Interviewer: What surface does this nanobody cover?

Designer: It covers a glycine-rich stretch, neighbouring hydrophobic strands and acidic loops on a CDI immunity protein domain-containing protein from Bacillaceae. All structures and binding outcomes here are computed, not measured.

Interviewer: The target sequence is: MEYKLITYKNELDILMKDYFFEISDVRNKLQEALHYFSKKEGFGSGGKVILFVNDLDESDEAFFELQNNKVLFSVDQATSSANEDSEAYLSFQEFYEYLKDQVEKVSTDKPEEKEELERLLLQVKQGLSIE

The starting binder is: QVQLQESGGGLVQAGGSLRLSCAASGRTYLILSMGWFRQAPGKEREFVAAVRRKEGSTYNADSVKGRFTISRDNAKNTVSLQMNSLKPEDTAVYYCAARLGFPGESDLVAYWGQGTQVTVSS

In silico complex, binder last:
């Protein structure tokens, strides 16, 4: 039942792109996800999820890792391109860079959403205390 | 992965009560939220109630508001649905769900239980 820890950047990039493609292109939920992230609350679709420490309690094995301004990214094999159930820990800064990239992509594809997406991204920057 | 197991379904007279339970096992911190959907014969699955894992918001569908109460035992990763003042139209298979959107979108759900039958006779 153990999830594989993702240690390579290119593997993480692929799986994070899968996550954002699903929430943005398949579900049209990027704005909702950004709203949750700005409050340090997790969001997921199918077997893919981002978790914050506020989503866990002290009995959860990931709890103490997430106390240091990190998120947990988790994917179940059945719903992803991963070879096995996988997880990664990202700093808030690393996570924010993925969010920025996704907002840029969606804003290009849907210019009418750009203003709201940029407002929400600013709320995430403020909520995660990123310089 | 998370596994969900429902219990507490059965046959009850109109006006009666039932309490459904759902126990989560496996990697339970992946849950985020738990709730219930139901599906009557010939109908689409519909949202009933949900609660966030960390004492967040709870939501009930309008059709069950005031009659059904969802609650969670954080220590046991168990959610319960207290169903009072049952009506024949509440007859359905009730599915436990984990990680659902609000007000409960079935397309976002990560994990489903096998379902438990509730039958309300007149």

Numbering is sequential along each chain, and each trial alters the parent, the best binder so far. What happens to binding with histidine in place of Arg27, leucine in place of Arg53, valine in place of Ala110 and phenylalanine in place of Tyr111?

Designer: It probably deteriorates sharply. In the parent, these arginines pair with the target's Glu61, Glu87, Asp57 and Asp60, and Tyr111 hydrogen-bonds to its Asp76. Losing that complementarity may matter, but the variant has no reliable placement to inspect.

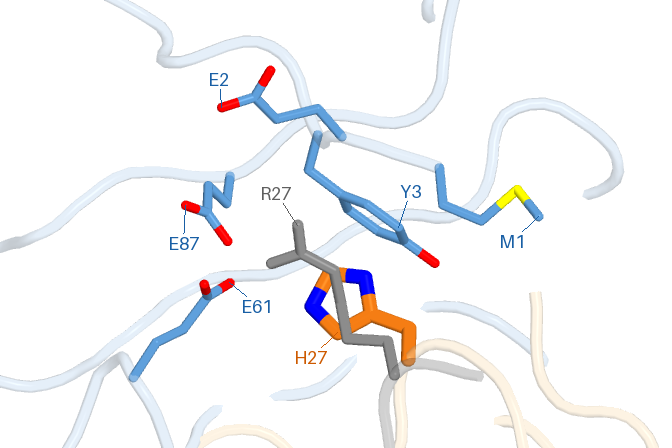
Histidine replacing Arg27, overlaid on the parent's pose near target Tyr3, Glu61 and Glu87, with the old side chain gray, the new orange and the target blue. The close-ups each come from a single predicted structure, whose polar contacts are dashed; the discussion ignores those that don't recur across predictions.

Interviewer: Would phenylalanine in place of Tyr29, isoleucine in place of Leu30, leucine in place of Val109 and phenylalanine in place of Tyr111 compromise the hold?

Designer: Likely yes, severely. No dependable complex emerges, so the cause is unclear. The swaps look mild, but remove hydroxyls from tyrosines that hydrogen-bond to the target's Glu61 and Asp76.

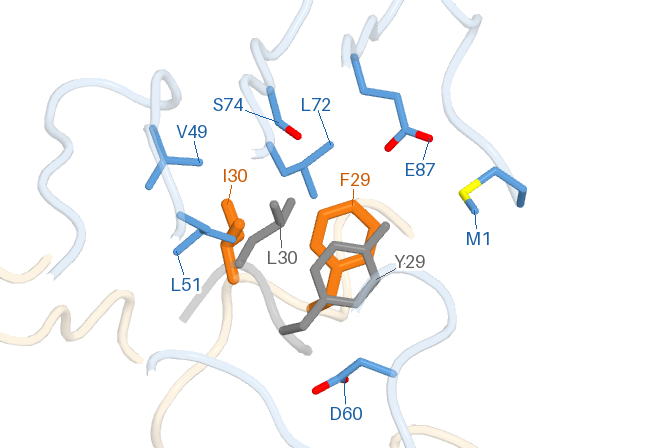
Phenylalanine at 29 and isoleucine at 30, with target Val49, Leu51 and Leu72.

Interviewer: Rank leucine in place of Thr28, plus arginine in place of Phe102, against the parent.

Designer: They look equivalent in predicted binding. Position 28 stays off the target. In CDR3, Arg102 gains packing against target Tyr36, while binder Arg52 loses its salt bridge to Glu41, perhaps offsetting that.

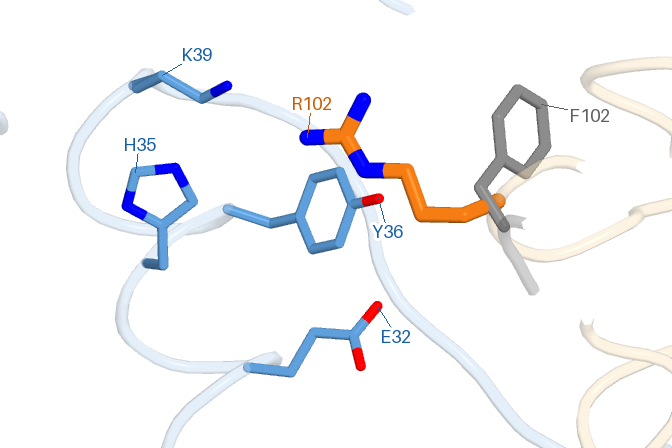
Arginine replacing Phe102, with target Glu32 and Tyr36.

Interviewer: How would you describe the impact of serine in place of Arg27, isoleucine in place of Leu30, threonine in place of Arg52 and glutamate in place of Arg53?

Designer: Strongly negative, most likely. The pose is uncertain, but these arginines all pair with target acids in the parent, and the new glutamate might repel the target's Asp57 and Asp60.

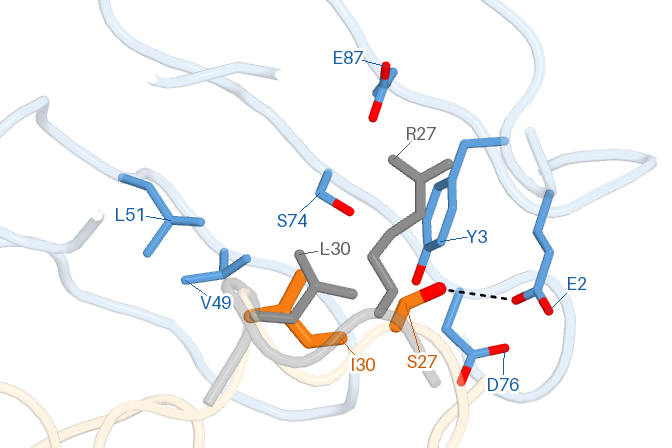
Serine at 27 and isoleucine at 30, with target Tyr3 and Glu87.

Interviewer: How would the binder fare with aspartate in place of Glu55, leucine in place of Arg99, arginine in place of Phe102 and serine in place of Ala110?

Designer: Likely better, and this becomes the parent. Arg102 forms a salt bridge with target Glu32, which phenylalanine only grazed. Ser110 hydrogen-bonds to the backbone of target Gly46 and Gly47, where alanine merely packed; glycines leave backbone accessible to a small hydroxyl. Leu99 gives up arginine's contacts, and position 55 still has no steady partner. No single swap can take the credit.

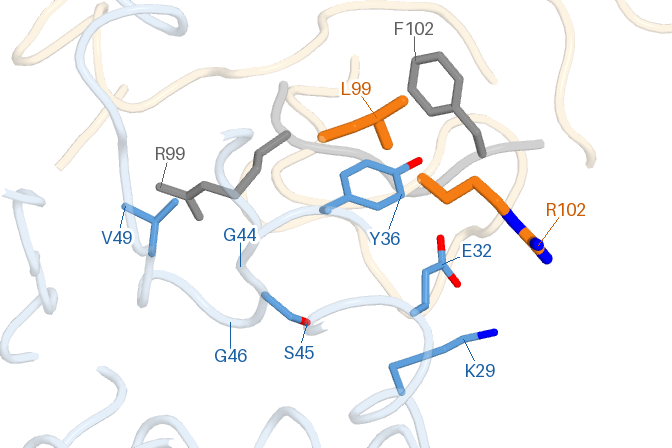
Leucine at 99 and arginine at 102, with target Glu32, Tyr36 and Gly46.

Interviewer: Does proline in place of Tyr29, with leucine in place of Gly101, improve affinity?

Designer: No, predicted affinity drops steeply. In CDR1, Tyr29 rests against the target's Leu56, Asp60, Glu61 and Ala62, a patch proline hardly reaches. Leu101 packs against target Phe43, but glycine's backbone hydrogen bond to Gly44 disappears. Either loss could contribute.

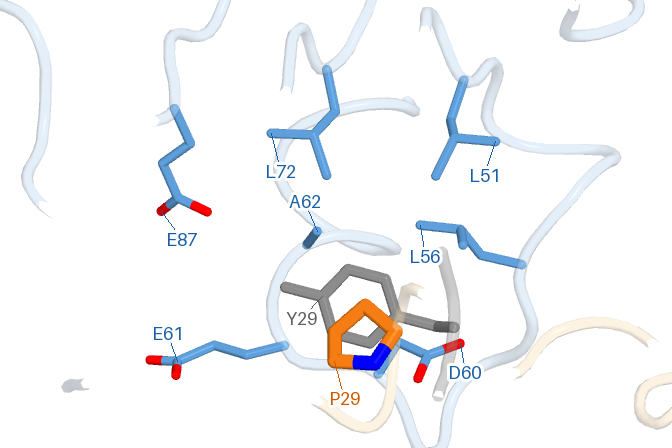
Proline replacing Tyr29, with target Leu56, Asp60, Glu61 and Ala62.

Interviewer: What happens with isoleucine in place of Arg52 alone?

Designer: Binding probably stays level. This CDR2 position loses its salt bridge to target Glu41, but Arg102 switches there from Glu32, which may compensate.

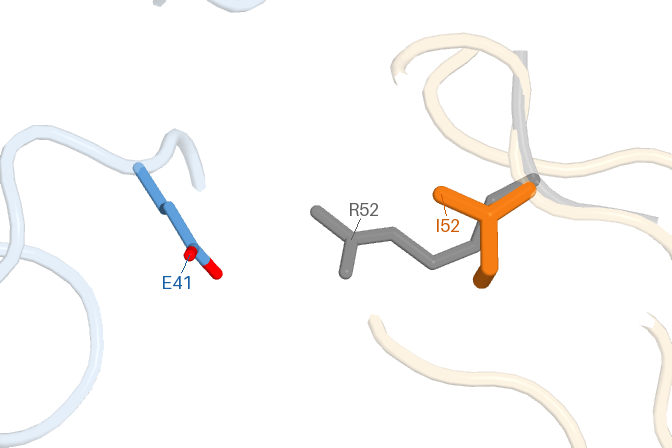
Isoleucine replacing Arg52, with target Glu41.

Interviewer: Would tyrosine in place of Leu30 and alanine in place of Ser110 loosen the hold?

Designer: Yes, probably by a lot. Tyr30 reaches beyond leucine's partner, target Tyr3, to Val49 and Leu51, and hydrogen-bonds to Ser74 and Glu87. But Ala110 loses serine's hydrogen bonds, and salt bridges to the target's Asp57 and Glu32 vanish. Added contacts at one spot may cost the fit elsewhere.

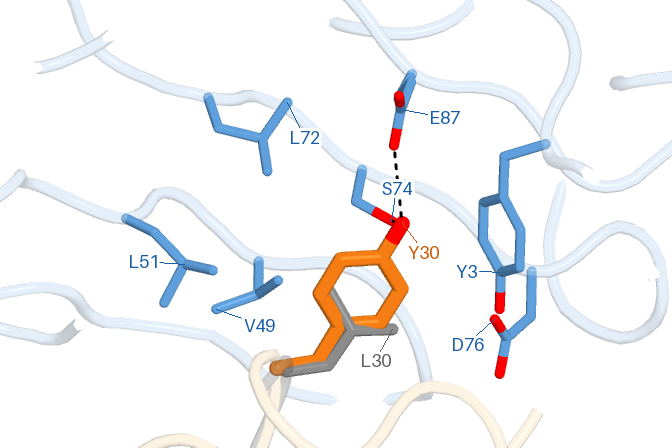
Tyrosine replacing Leu30, with target Tyr3, Ser74 and Glu87.

Interviewer: Which binds more strongly, the parent or a variant with aspartate in place of Glu105?

Designer: The variant is predicted to be stronger and becomes the parent. The shorter acid keeps the salt bridge to target Lys29, while binder Asp107 gains a salt bridge to target Arg27 and a backbone hydrogen bond to Ser45. The shortening may seat CDR3 better.

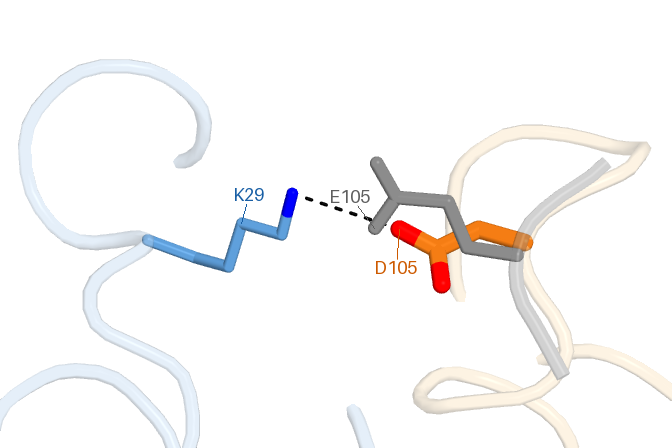
Aspartate replacing Glu105, with target Lys29.

Interviewer: What is the impact of leucine in place of Arg52 and alanine in place of Gly101?

Designer: Positive, most likely, so both carry forward. Alanine's methyl packs against target Phe43, which glycine only brushed, and binder Leu100 gains contact with Lys48. Position 52 loses its bridge to target Glu41, and Arg102 its bridge to Glu32. Tighter packing may outweigh those losses, though neither swap is isolated.

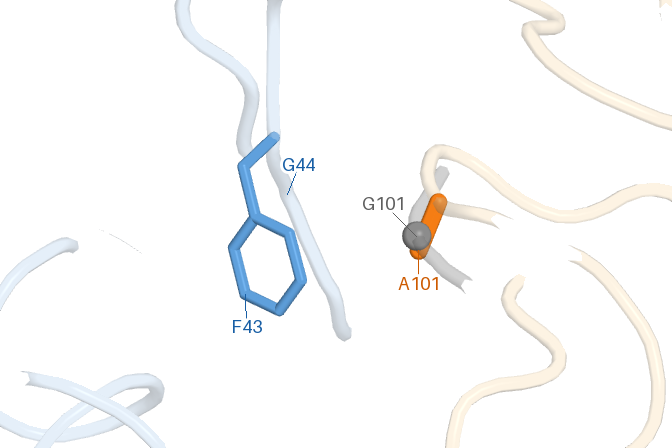
Alanine replacing Gly101, with target Phe43 and Gly44.

Interviewer: Were the binder to carry glutamine in place of Lys54, how would it fare?

Designer: Likely on par with the parent. Glutamine loses lysine's salt bridge to target Glu41 and just skims Asn54, but binder Arg53 picks up the target's Asp57, possibly balancing it.

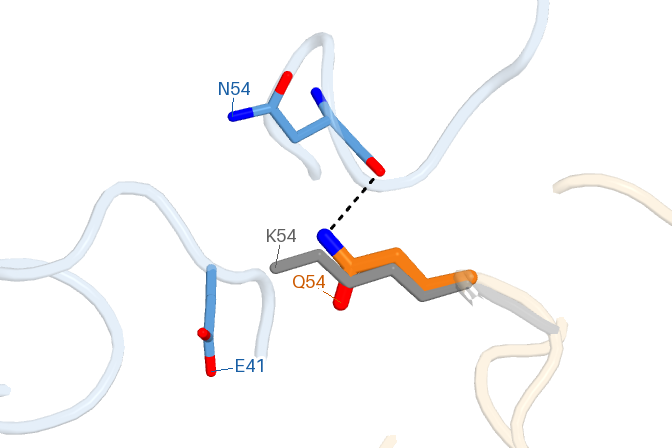
Glutamine replacing Lys54, with target Glu41 and Asn54.

Interviewer: Does affinity improve with phenylalanine in place of Arg102 and aspartate in place of Ser110?

Designer: No, it is predicted to fall substantially. Phenylalanine still packs against target Tyr36 but cannot form arginine's salt bridge with Glu41. Asp110 keeps the hydrogen bonds to the glycines, yet the binder's framework Gln1 loses the target's Tyr3 and Asp76, suggesting a shifted fit.

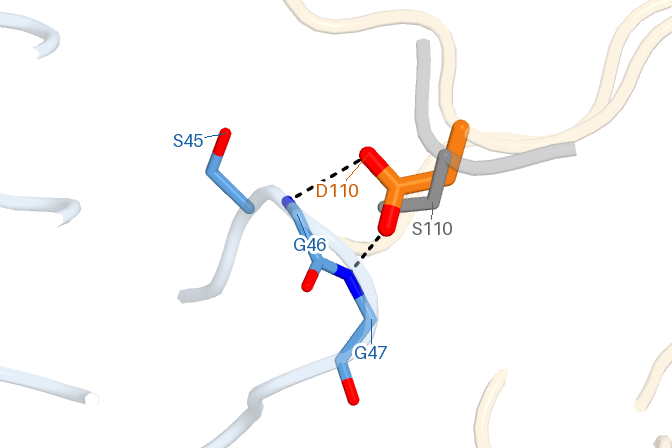
Aspartate replacing Ser110, with target Ser45, Gly46 and Gly47.

Interviewer: What happens with asparagine in place of Tyr29, alanine in place of Leu100, histidine in place of Asp107 and aspartate in place of Ser110?

Designer: Binding probably deteriorates badly. Asn29 trades the ring's broad packing for a hydrogen bond to target Glu87. Ala100 loses the target's Gly47 and Lys48, and Asp110 also lets go of Gly47. His107 keeps the backbone bond to target Arg27. Lost packing is a plausible cause.

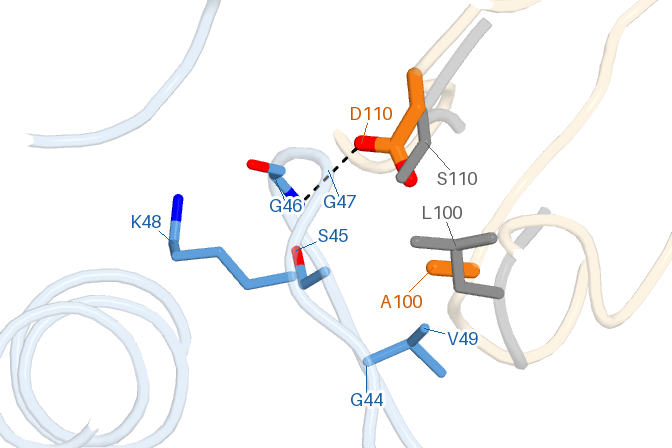
Alanine at 100 and aspartate at 110, with target Gly44 through Val49.

Interviewer: Would isoleucine in place of Leu30, tyrosine in place of Arg102, leucine in place of Asp107 and valine in place of Ser110 compromise the hold?

Designer: Yes, it likely weakens. Ile30 moves from target Tyr3 to Val49 and Leu51. Tyr102 hydrogen-bonds to the target's Tyr36 and Asp55 but forfeits the Glu41 salt bridge. Leu107 loses target Arg27, and Val110 loses the bonds to the glycines. The new contacts apparently fail to repay these polar losses.

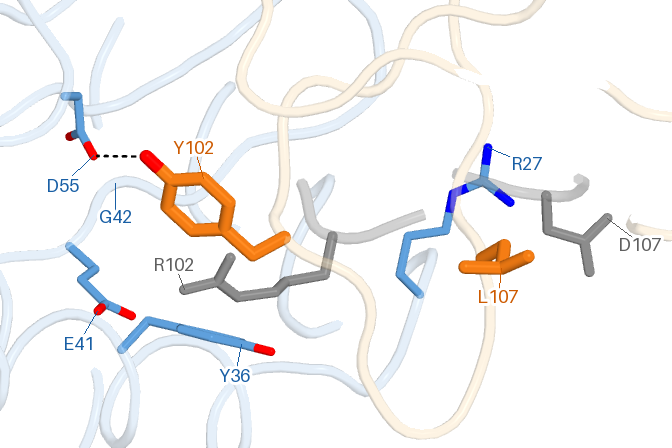
Tyrosine at 102 and leucine at 107, with target Arg27, Tyr36, Glu41 and Asp55.

Interviewer: Rank phenylalanine in place of Tyr29, by itself, against the parent.

Designer: Neither is predicted to be stronger. Phenylalanine covers the same patch and adds the target's Leu51 and Leu72, suggesting that the ring matters more than the hydroxyl.

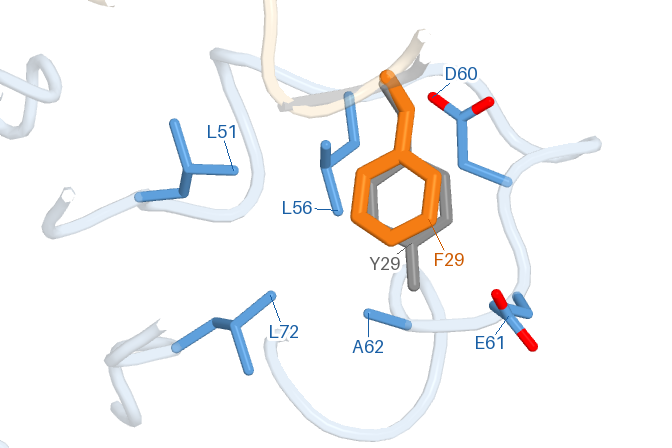
Phenylalanine replacing Tyr29, with target Leu51, Leu56 and Leu72.

Interviewer: How would you describe the impact of glycine in place of Arg102, leucine in place of Asp105, glutamate in place of Asp107 and arginine in place of Ser110?

Designer: Very negative, most likely. Gly102 surrenders the target's Glu41 and most contact with Tyr36. Position 105 grazes target Lys29 either way, and Glu107 still holds target Arg27. Arg110 trades serine's hydrogen bonds for a salt bridge to target Asp76, which binder Gln1 loses. The changes at 102 and 110 seem the likeliest causes.

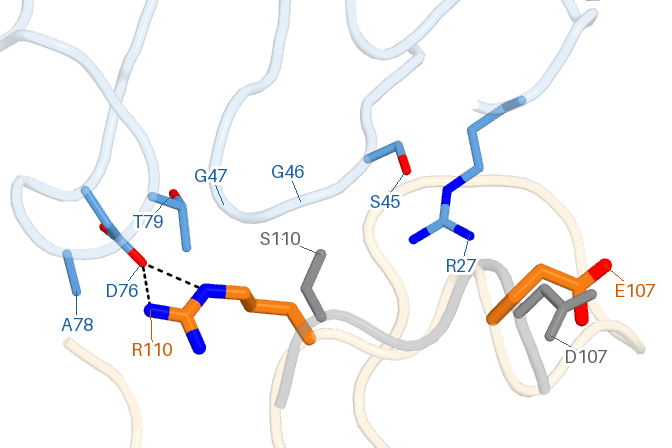
Arginine at 110 and glutamate at 107, with target Arg27, Gly47 and Asp76.

Interviewer: Which design comes out best?

Designer: The one carrying Leu52, Asp55, Leu99, Ala101, Arg102, Asp105 and Ser110, predicted to bind far better than the start, with a confidently modelled interface.

Its sequence is: QVQLQESGGGLVQAGGSLRLSCAASGRTYLILSMGWFRQAPGKEREFVAAVLRKDGSTYNADSVKGRFTISRDNAKNTVSLQMNSLKPEDTAVYYCAALLARPGDSDLVSYWGQGTQVTVSS

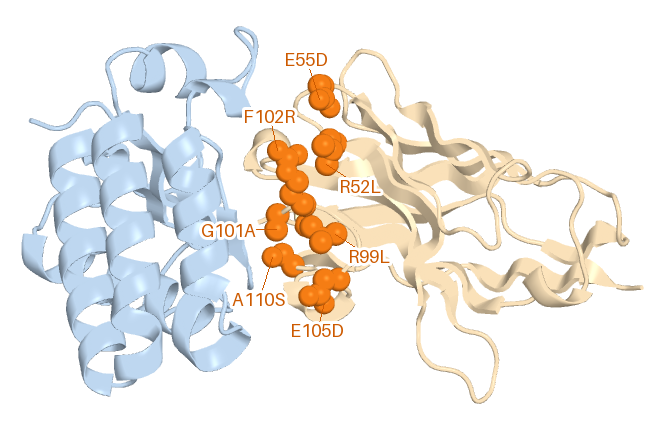
The final complex, target pale blue and binder pale orange, with side chains that differ from the start as orange spheres.

Interviewer: So what does this target want from a binder?

Designer: The predictions favor a CDR3 fitted closely along the target's glycine-rich stretch: leucine at 100 for packing and a backbone bond to Gly44, alanine at 101 against Phe43, and serine at 110 for the backbone of Gly46 and Gly47. They also favor arginine at 102 beside target Tyr36 and Glu41, and aspartate over glutamate at 105.

Elsewhere, the best model has an aromatic ring at 29, leucines at 30 and 32 for packing, Arg27, Arg53 and Lys76 facing target acids, and Gln1 and Tyr111 holding target Asp76. The charge at 52 or 54 looks dispensable.

The predictions discourage shrinking residues 29 or 100, replacing Ser110, or stripping the positive charges at 27, 53 and 102, though those warnings all come from combined swaps.